Swapping residues in a minibinder for an Acidaminobacter hydrolase

The target is a HAD-IA family hydrolase from Acidaminobacter.

Target sequence: MINTLIFDFDGTIIDTNLIIAKGLNLFSKAYRGSRLSQHELEQLTGKPLHDQMAALNPERADEMTARFRKWYAQRHDALTKAFQGMDELFDDLRQCSFKMAIVTNNSREGVQMGLKHLGMHHLFQTVITCDDVKEKKPSPEGVHLALKRMNVRPEEALFIGDSSGDLIASRRAGVANVLVGWTSVRRETLMAHQPDFVIEHPLELLQVVSLAEEQIA

Starting minibinder: MKSEKFTEEDRKRLLAQANFALKKLDALLKEYPSKFSKETISEAISLRKKLTIVIEILEKSGTKISPETLEEIMKVVFSSFPLYVFPDNVLRNQ

Predicted structure:
């Protein structure tokens, strides 16, 4: 029986696309002299912040990383929001008594800032961040840790995410996965990982729970 | 059935889900037939009736429910989720 829903955070629950694009372009102009092309932005996607800064200016990467974090924190609440339909989804999920967790490559400070902004900090039994693991997604370590903390078997959970790291990590952990259709990653790239389910609107997650129960049975 | 036991936590969760589904189907039926297809309304009436029975079983039987009965309960509860999310068949047939 599916009783647990494990979510990525950035790009799945919270829309950070605008703040990230603005920040990367601002820092590219400031430290490199030009805006990012679409190709350059795609090549930076999914890299750790320090590596992104090093790609823009290797000699100043440490300074840039610290400044980006400060800039990001100052702009966060103004430039981020939950994806459309997410508040309604979590209200329904709460009424249905699902166990809920976050597994994110973001820091504890970063995810807590987002959860506070969205008013969602009470919803999750556990939040696994890059600070809790030796290896981030696509390693399954964070998913395993979330399952262990909640005393949940892999077959009792779904993983909901927006990136290749989410699909790989969940599959390696033996957890069925759900790709969100509002991902900023090219659909073809993500479909190559053969997601178990795809949803186009947050409320479709309840339909996926129904389908997953039929396929397991 | 798996080697797992049906726990009080499981019972409370299924009961919450059954009551949530019943509430959503009641809301759908109050929006009346002019908003939804005849097929959707008929399915909603059928599932609402089944959910009422499921709720009674979950409230009265505690955790001593046969694996066969539990499987039927789960089928009723989880098959109701698509109906109130996608009340018309168009999306369910795609």
């Amino acid at each position: 029986m599916i009783n647990t829903l494990i979510f990525d955070f950035d790009g799945t629950i919270i829309d950070t696309n605008l703040i990230i694009a603005k920040g990367l372009n601002l820092f590219s102009k400031a430290y490199r002299g030009s805006r990012l092309s679409q190709h350059e932005l795609e090549q930076l996607t999914g890299k750790p912040l320090h590596d992104q800064m090093a790609a823009l200016n290797p000699e100043r990467a440490d300074e840039m990383t610290a400044r980006f974090r400060k800039w990001y924190a100052q702009r966060h609440d103004a430039l981020t929001k939950a994806f459309q339909g997410m508040d309604e989804l979590f209200d329904d999920l709460r009424q249905c008594s699902f166990k809920m967790a976050i597994v994110t490559n973001n820091s504890r400070e970063g995810v807590q800032m987002g959860l506070k902004h969205l008013g969602m900090h009470h919803l999750f039994q556990t939040v696994i961040t890059c600070d809790d693991v030796k290896e981030k997604k696509p390693s399954p370590e964070g998913v395993h840790l979330a399952l262990k903390r909640m005393n949940v078997r892999p077959e009792e959970a779904l993983f909901i995410g927006d990136s290749s790291g989410d699909l790989i990590a969940s599959r390696r952990a033996g957890v069925a996965n759900v790709l969100v259709g509002w991902t900023s990653v090219r659909r073809e790239t993500l479909m190559a990982h053969q997601p178990d389910f795809v949803i186009e609107h947050p409320l479709e997650l309840l339909q996926v729970v129904s389908l997953a129960e039929e396929q397991i049975a | 059935m798996k080697s797992e036991k049906f726990t009080e936590e499981d019972r409370k969760r299924l009961l919450a889900q059954a009551n949530f589904a019943l509430k959503k189907l009641d809301a759908l039926l109050k929006e009346y037939p002019s908003k939804f297809s005849k097929e959707t309304i008929s399915e909603a009436i059928s599932l609402r009736k089944k959910l009422t029975i499921v709720i009674e079983i979950l409230e009265k039987s505690g955790t001593k429910i046969s694996p066969e009965t539990l499987e039927e309960i789960m089928k009723v509860v989880f098959s109701s989720f698509p109906l109130y999310v996608f009340p018309d068949n168009v999306l369910r047939n795609q």

All structures and binding outcomes here are computed rather than measured, so they may be mistaken.

1. Up, down or flat: predicted binding after E9W/R13I/F78N/F86H? The binder's E9 forms a salt bridge with target K99, R13 rests on target N3 and S97, F78 covers target M1, V209, S210 and E213, and F86 meets target E204 and Q207. Down, by a lot. The variant has no reliable placement on the target, and no single swap can be blamed. The starting design remains the parent sequence, the best so far.

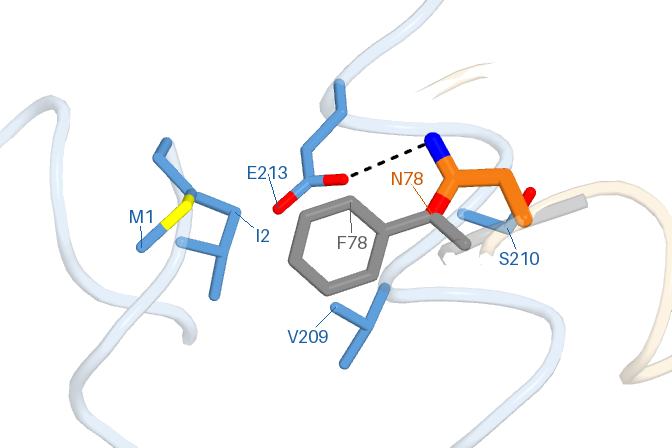
F78N near target M1, V209, S210 and E213, with the old side chain gray, the new one orange and target residues blue. Each close-up shows one of several predicted models, with close polar atoms joined by dashes; a bond that most other predictions lack is treated as absent in the text.

2. How does R13H/F20M/F81L fare against the parent sequence? Besides R13, it replaces first-helix F20, which lies against target D92, Q95 and C96, and third-helix F81, which touches target C96 and L206. It is predicted to fare far worse. No convincing complex emerges, perhaps because two aromatic rings leave the interface at once.

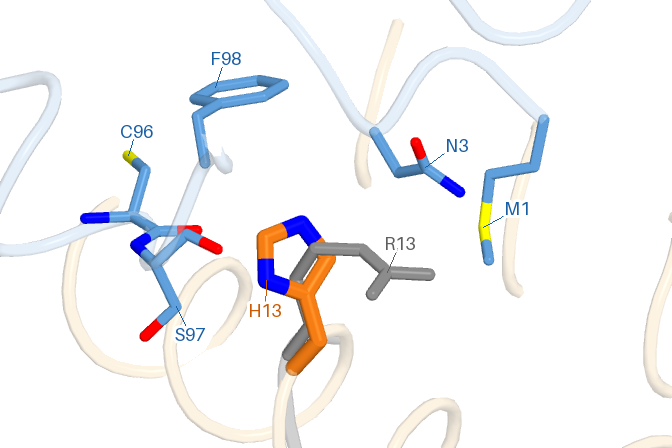
R13H, laid onto the earlier design's pose, near target N3 and S97.

3. How does E4R change affinity? The binder's loop residue E4 pairs with target R153 but sits near the target's acidic E155 and E156. The prediction is that it rises. R4 forms a salt bridge with E156, and suiting that acidic patch apparently outweighs having the positive R153 nearby. E4R joins the parent sequence.

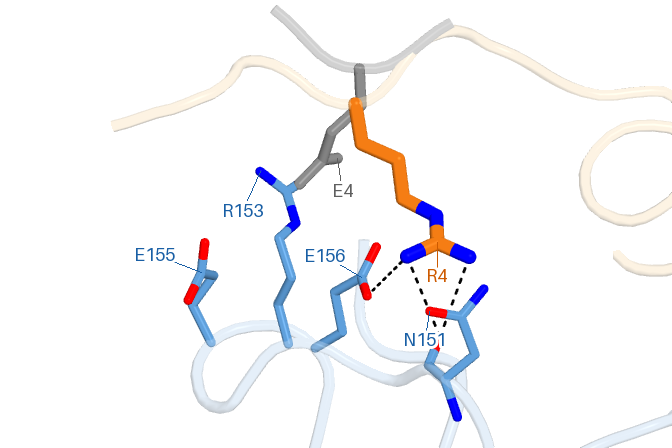
E4R beside target R153, E155 and E156.

4. Does modelled binding go up, down or nowhere after M1S/E31N/F81M? Binder M1 and E31 have no lasting contact with the target, while F81 leans on target L206. Down. M81 meets target F98 instead, making it the likeliest cause, though this step does not isolate it.

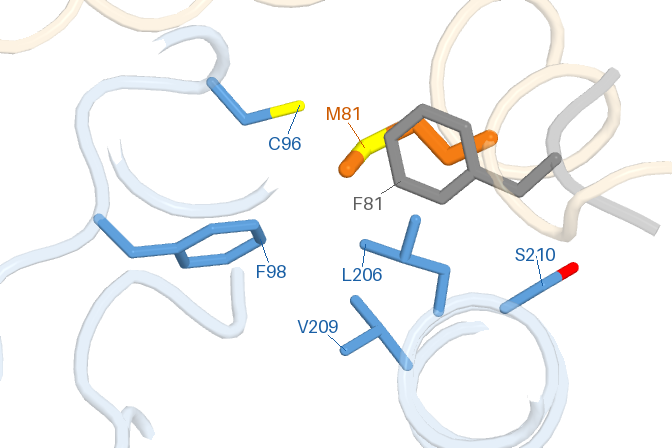
F81M among target C96, F98 and L206.

5. How does L14I/E71F/P82N compare with the parent sequence? Binder L14 touches target M1, E71 has no regular partner, and P82, in the third helix, sits against target Q207 and S210. It is predicted to do better, and all three swaps carry forward. Neither I14 nor F71 engages the target, but N82 hydrogen-bonds to Q207. Binder F81 also reaches target C96 and binder Y84 hydrogen-bonds to target D92, while F78 loses its backbone hydrogen bond to S210. Trading a rigid proline for an amide may let this helix settle more favorably.

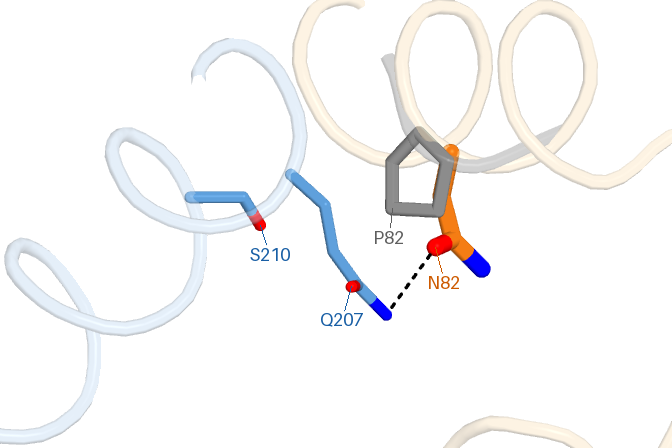
P82N beside target Q207 and S210.

6. What does K35Y/F81M/D88A do to expected affinity? Binder K35 and D88 are loop residues without steady target partners, and F81 lies on target C96 and L206. It lowers it sharply. M81 keeps only L206, the binder shifts, and the hydrogen bonds from N82 and Y84 disappear. The ring may help position that helix, although the loop swaps could contribute.

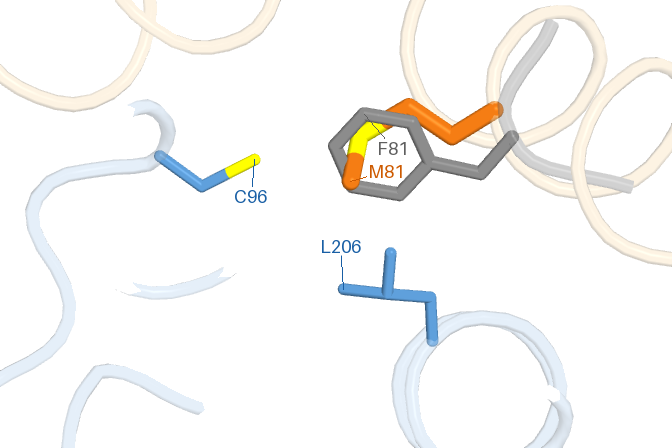
F81M with target C96 and L206.

7. Up, down or flat: computed binding after R4E/F78L/F81M/F86E? Binder R4 pairs with target E156, and the three phenylalanines cover target C96 and parts of the stretch from E204 to E213. Far down. No dependable bound structure appears. Losing three rings and placing an acid near target E204 could both be costly.

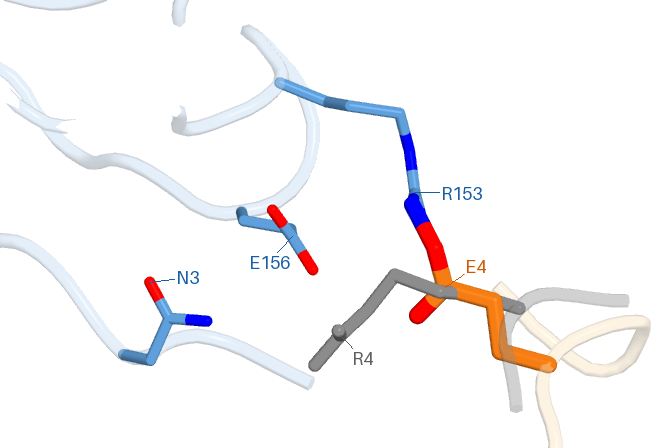
R4E near target N3, R153 and E156.

8. How does F81M fare alone, replacing only the binder's ring on target C96 and L206? Far worse than the parent sequence, by prediction. M81 merely grazes C96, and the distant binder R4 loses its packing against target E156. Methionine is hydrophobic too, so the site seems to prefer a broad, rigid ring to a flexible chain.

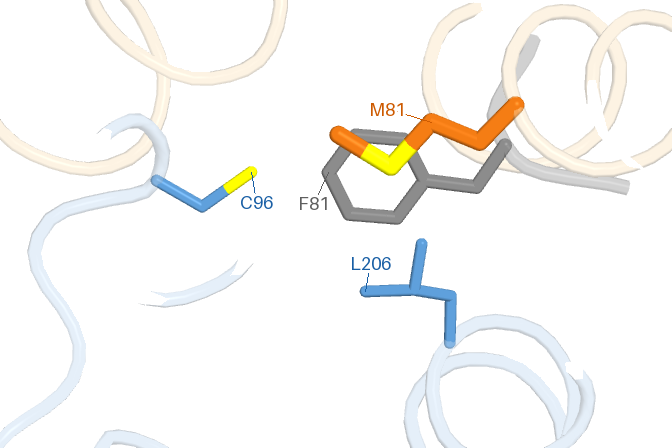
F81M beside target C96 and L206.

9. How does I14L/R48M/I65V/F78Q affect affinity? Of these binder residues, only F78 consistently touches the target, at V209, S210 and E213. Predicted affinity rises, and this variant becomes the parent sequence. The restored L14 regains target M1, and Q78 rests on S210. Binder M74 picks up target E213, and binder L91 picks up target H201. The credit cannot be divided, but position 78 can evidently do without a ring in this setting.

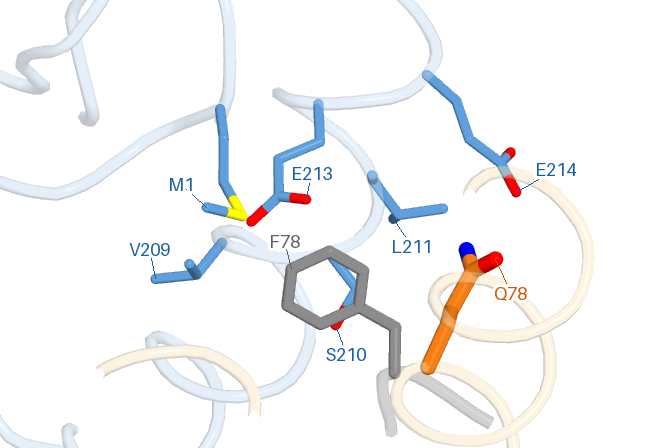
F78Q near target V209, S210 and E213.

10. Is predicted binding higher, lower or level after M1E/R4A/A16P/Q78M? Binder M1 has no steady partner, R4 pairs with target E156, A16 skims target Q95 to S97, and Q78 touches target S210. Much lower. The binder cannot be placed with confidence. Proline probably disrupts the first helix, and alanine at position 4 cannot form a salt bridge.

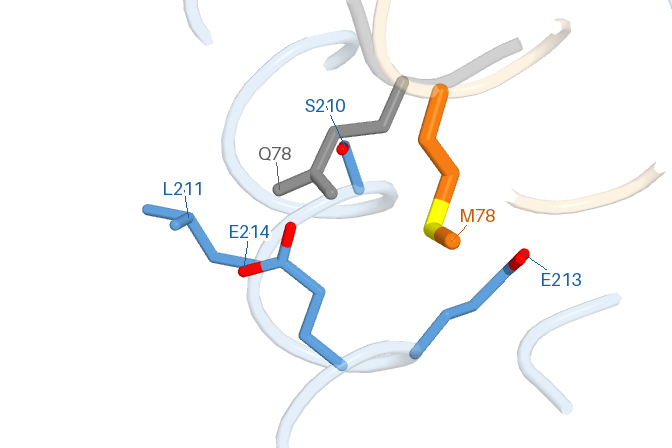
Q78M near target S210, L211, E213 and E214.

11. How does K23R/E31N/M74K measure up to the parent sequence? Binder K23 brushes target Q95, E31 makes no lasting contact, and M74 lies on target E213. About equally, in the prediction, so the swaps are not kept. R23 hydrogen-bonds to Q95 and K74 moves to target M1, while binder F20 loses its contact with target L206. The gains and losses may cancel.

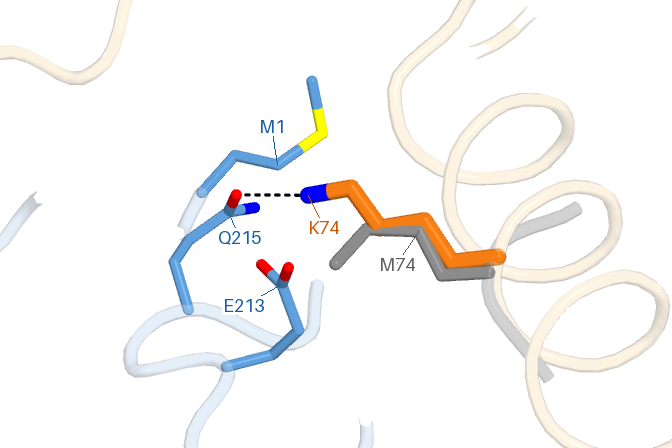
M74K near target M1, E213 and Q215.

12. How does L25F/F81M/D88A change modelled affinity? Binder L25 and D88 do not engage the target, while F81 sits on target C96 and L206. It falls steeply. M81 holds only L206, F25 finds no partner, and A88 just reaches target L203. Binder F86 also lets go of target E204 and Q207. New contacts, including a hydrogen bond from binder R13 to the backbone of target I2, apparently cannot compensate.

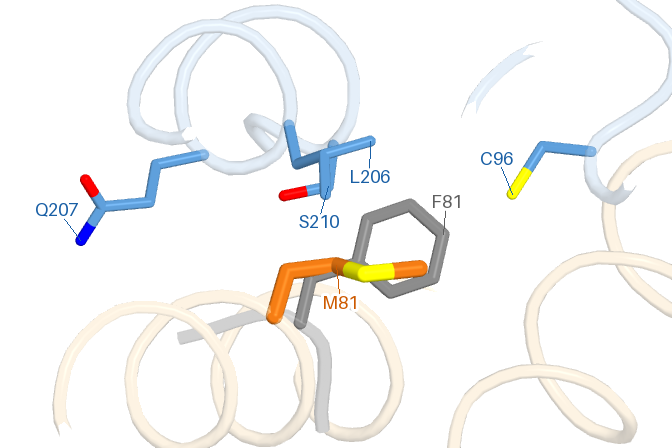
F81M among target C96, L206, Q207 and S210.

13. Up, down or flat: predicted binding after F81M alone in the current parent sequence, where the ring still meets target C96 and L206? Down. M81 makes only glancing contact with those two and target S210, and binder F20 slips off L206. As in step 8, methionine seems to fill this space less well.

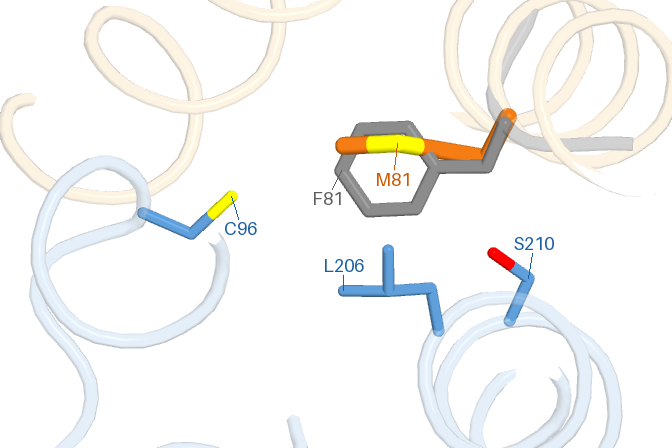
F81M beside target C96, L206 and S210.

14. How does N19K/L25F/F81M fare? Binder N19 and L25 lie in the first helix without steady target contacts, and F81 spans target C96 and L206. It is computed to fare far worse than the parent sequence. K19 and F25 gain no partners, M81 retains only L206, and binder L91 leaves target H201. F81M probably accounts for part of the drop, but the contacts do not clearly explain the rest.

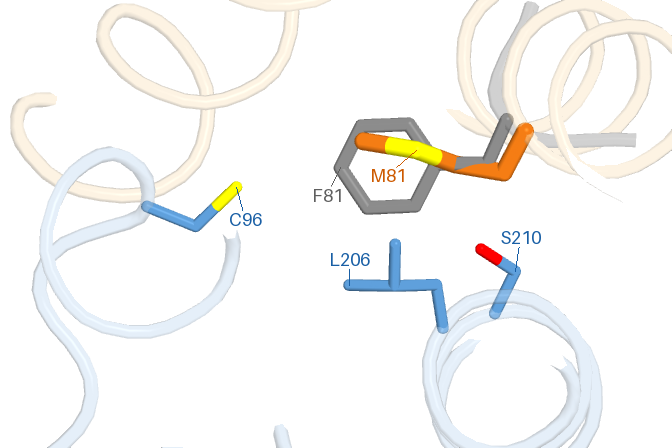
F81M with target C96, L206 and S210.

15. What does E9A/R13P/Y84W/R92S do to affinity? Binder E9 and R92 form salt bridges with target K99 and E88, respectively, R13 lies on target N3 and S97, and Y84 hydrogen-bonds to target D92 while touching target L203 and L206. It is predicted to lower it greatly, leaving no trustworthy complex. Lost salt bridges, a proline within a helix and the missing tyrosine hydroxyl are all plausible causes.

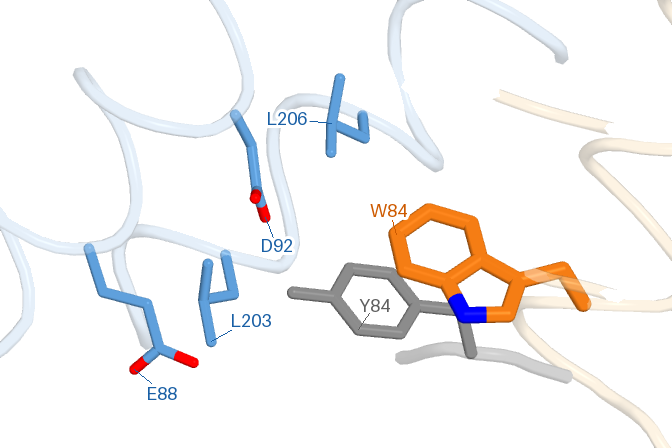
Y84W near target E88, D92, L203 and L206.

The best design comes from step 9 and is predicted to bind far better than the start. It carries E4R/R48M/I65V/E71F/F78Q/P82N.

Final sequence: MKSRKFTEEDRKRLLAQANFALKKLDALLKEYPSKFSKETISEAISLMKKLTIVIEILEKSGTKVSPETLFEIMKVVQSSFNLYVFPDNVLRNQ

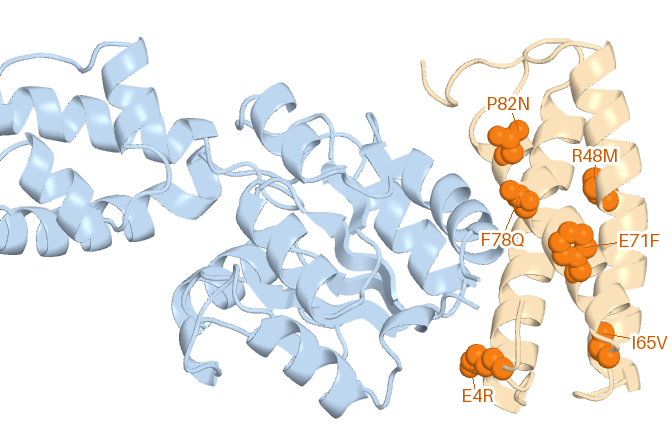
The final complex, with the target pale blue, the binder pale orange and side chains that differ from the start as orange spheres.

The predictions favor a binder with an aromatic center: F81 and F20 against target C96 and L206, flanked by Y84, V85 and F86 along target L203 to Q207. The case for F81 is strongest, since methionine there sets the design back even alone. The others rest on contacts or grouped swaps.

Around that center, they favor matched polar side chains. Arginine beats glutamate at binder position 4, next to target E156, while binder E9, K24 and R92 complement target K99, D92 and E88, respectively. Amides fit at binder positions 82 and 78, facing target Q207 and S210, although each arrives alongside other swaps. The changes to avoid are methionine at 81 and, less certainly, proline in the first helix or the removal of several interface rings or salt bridges at once.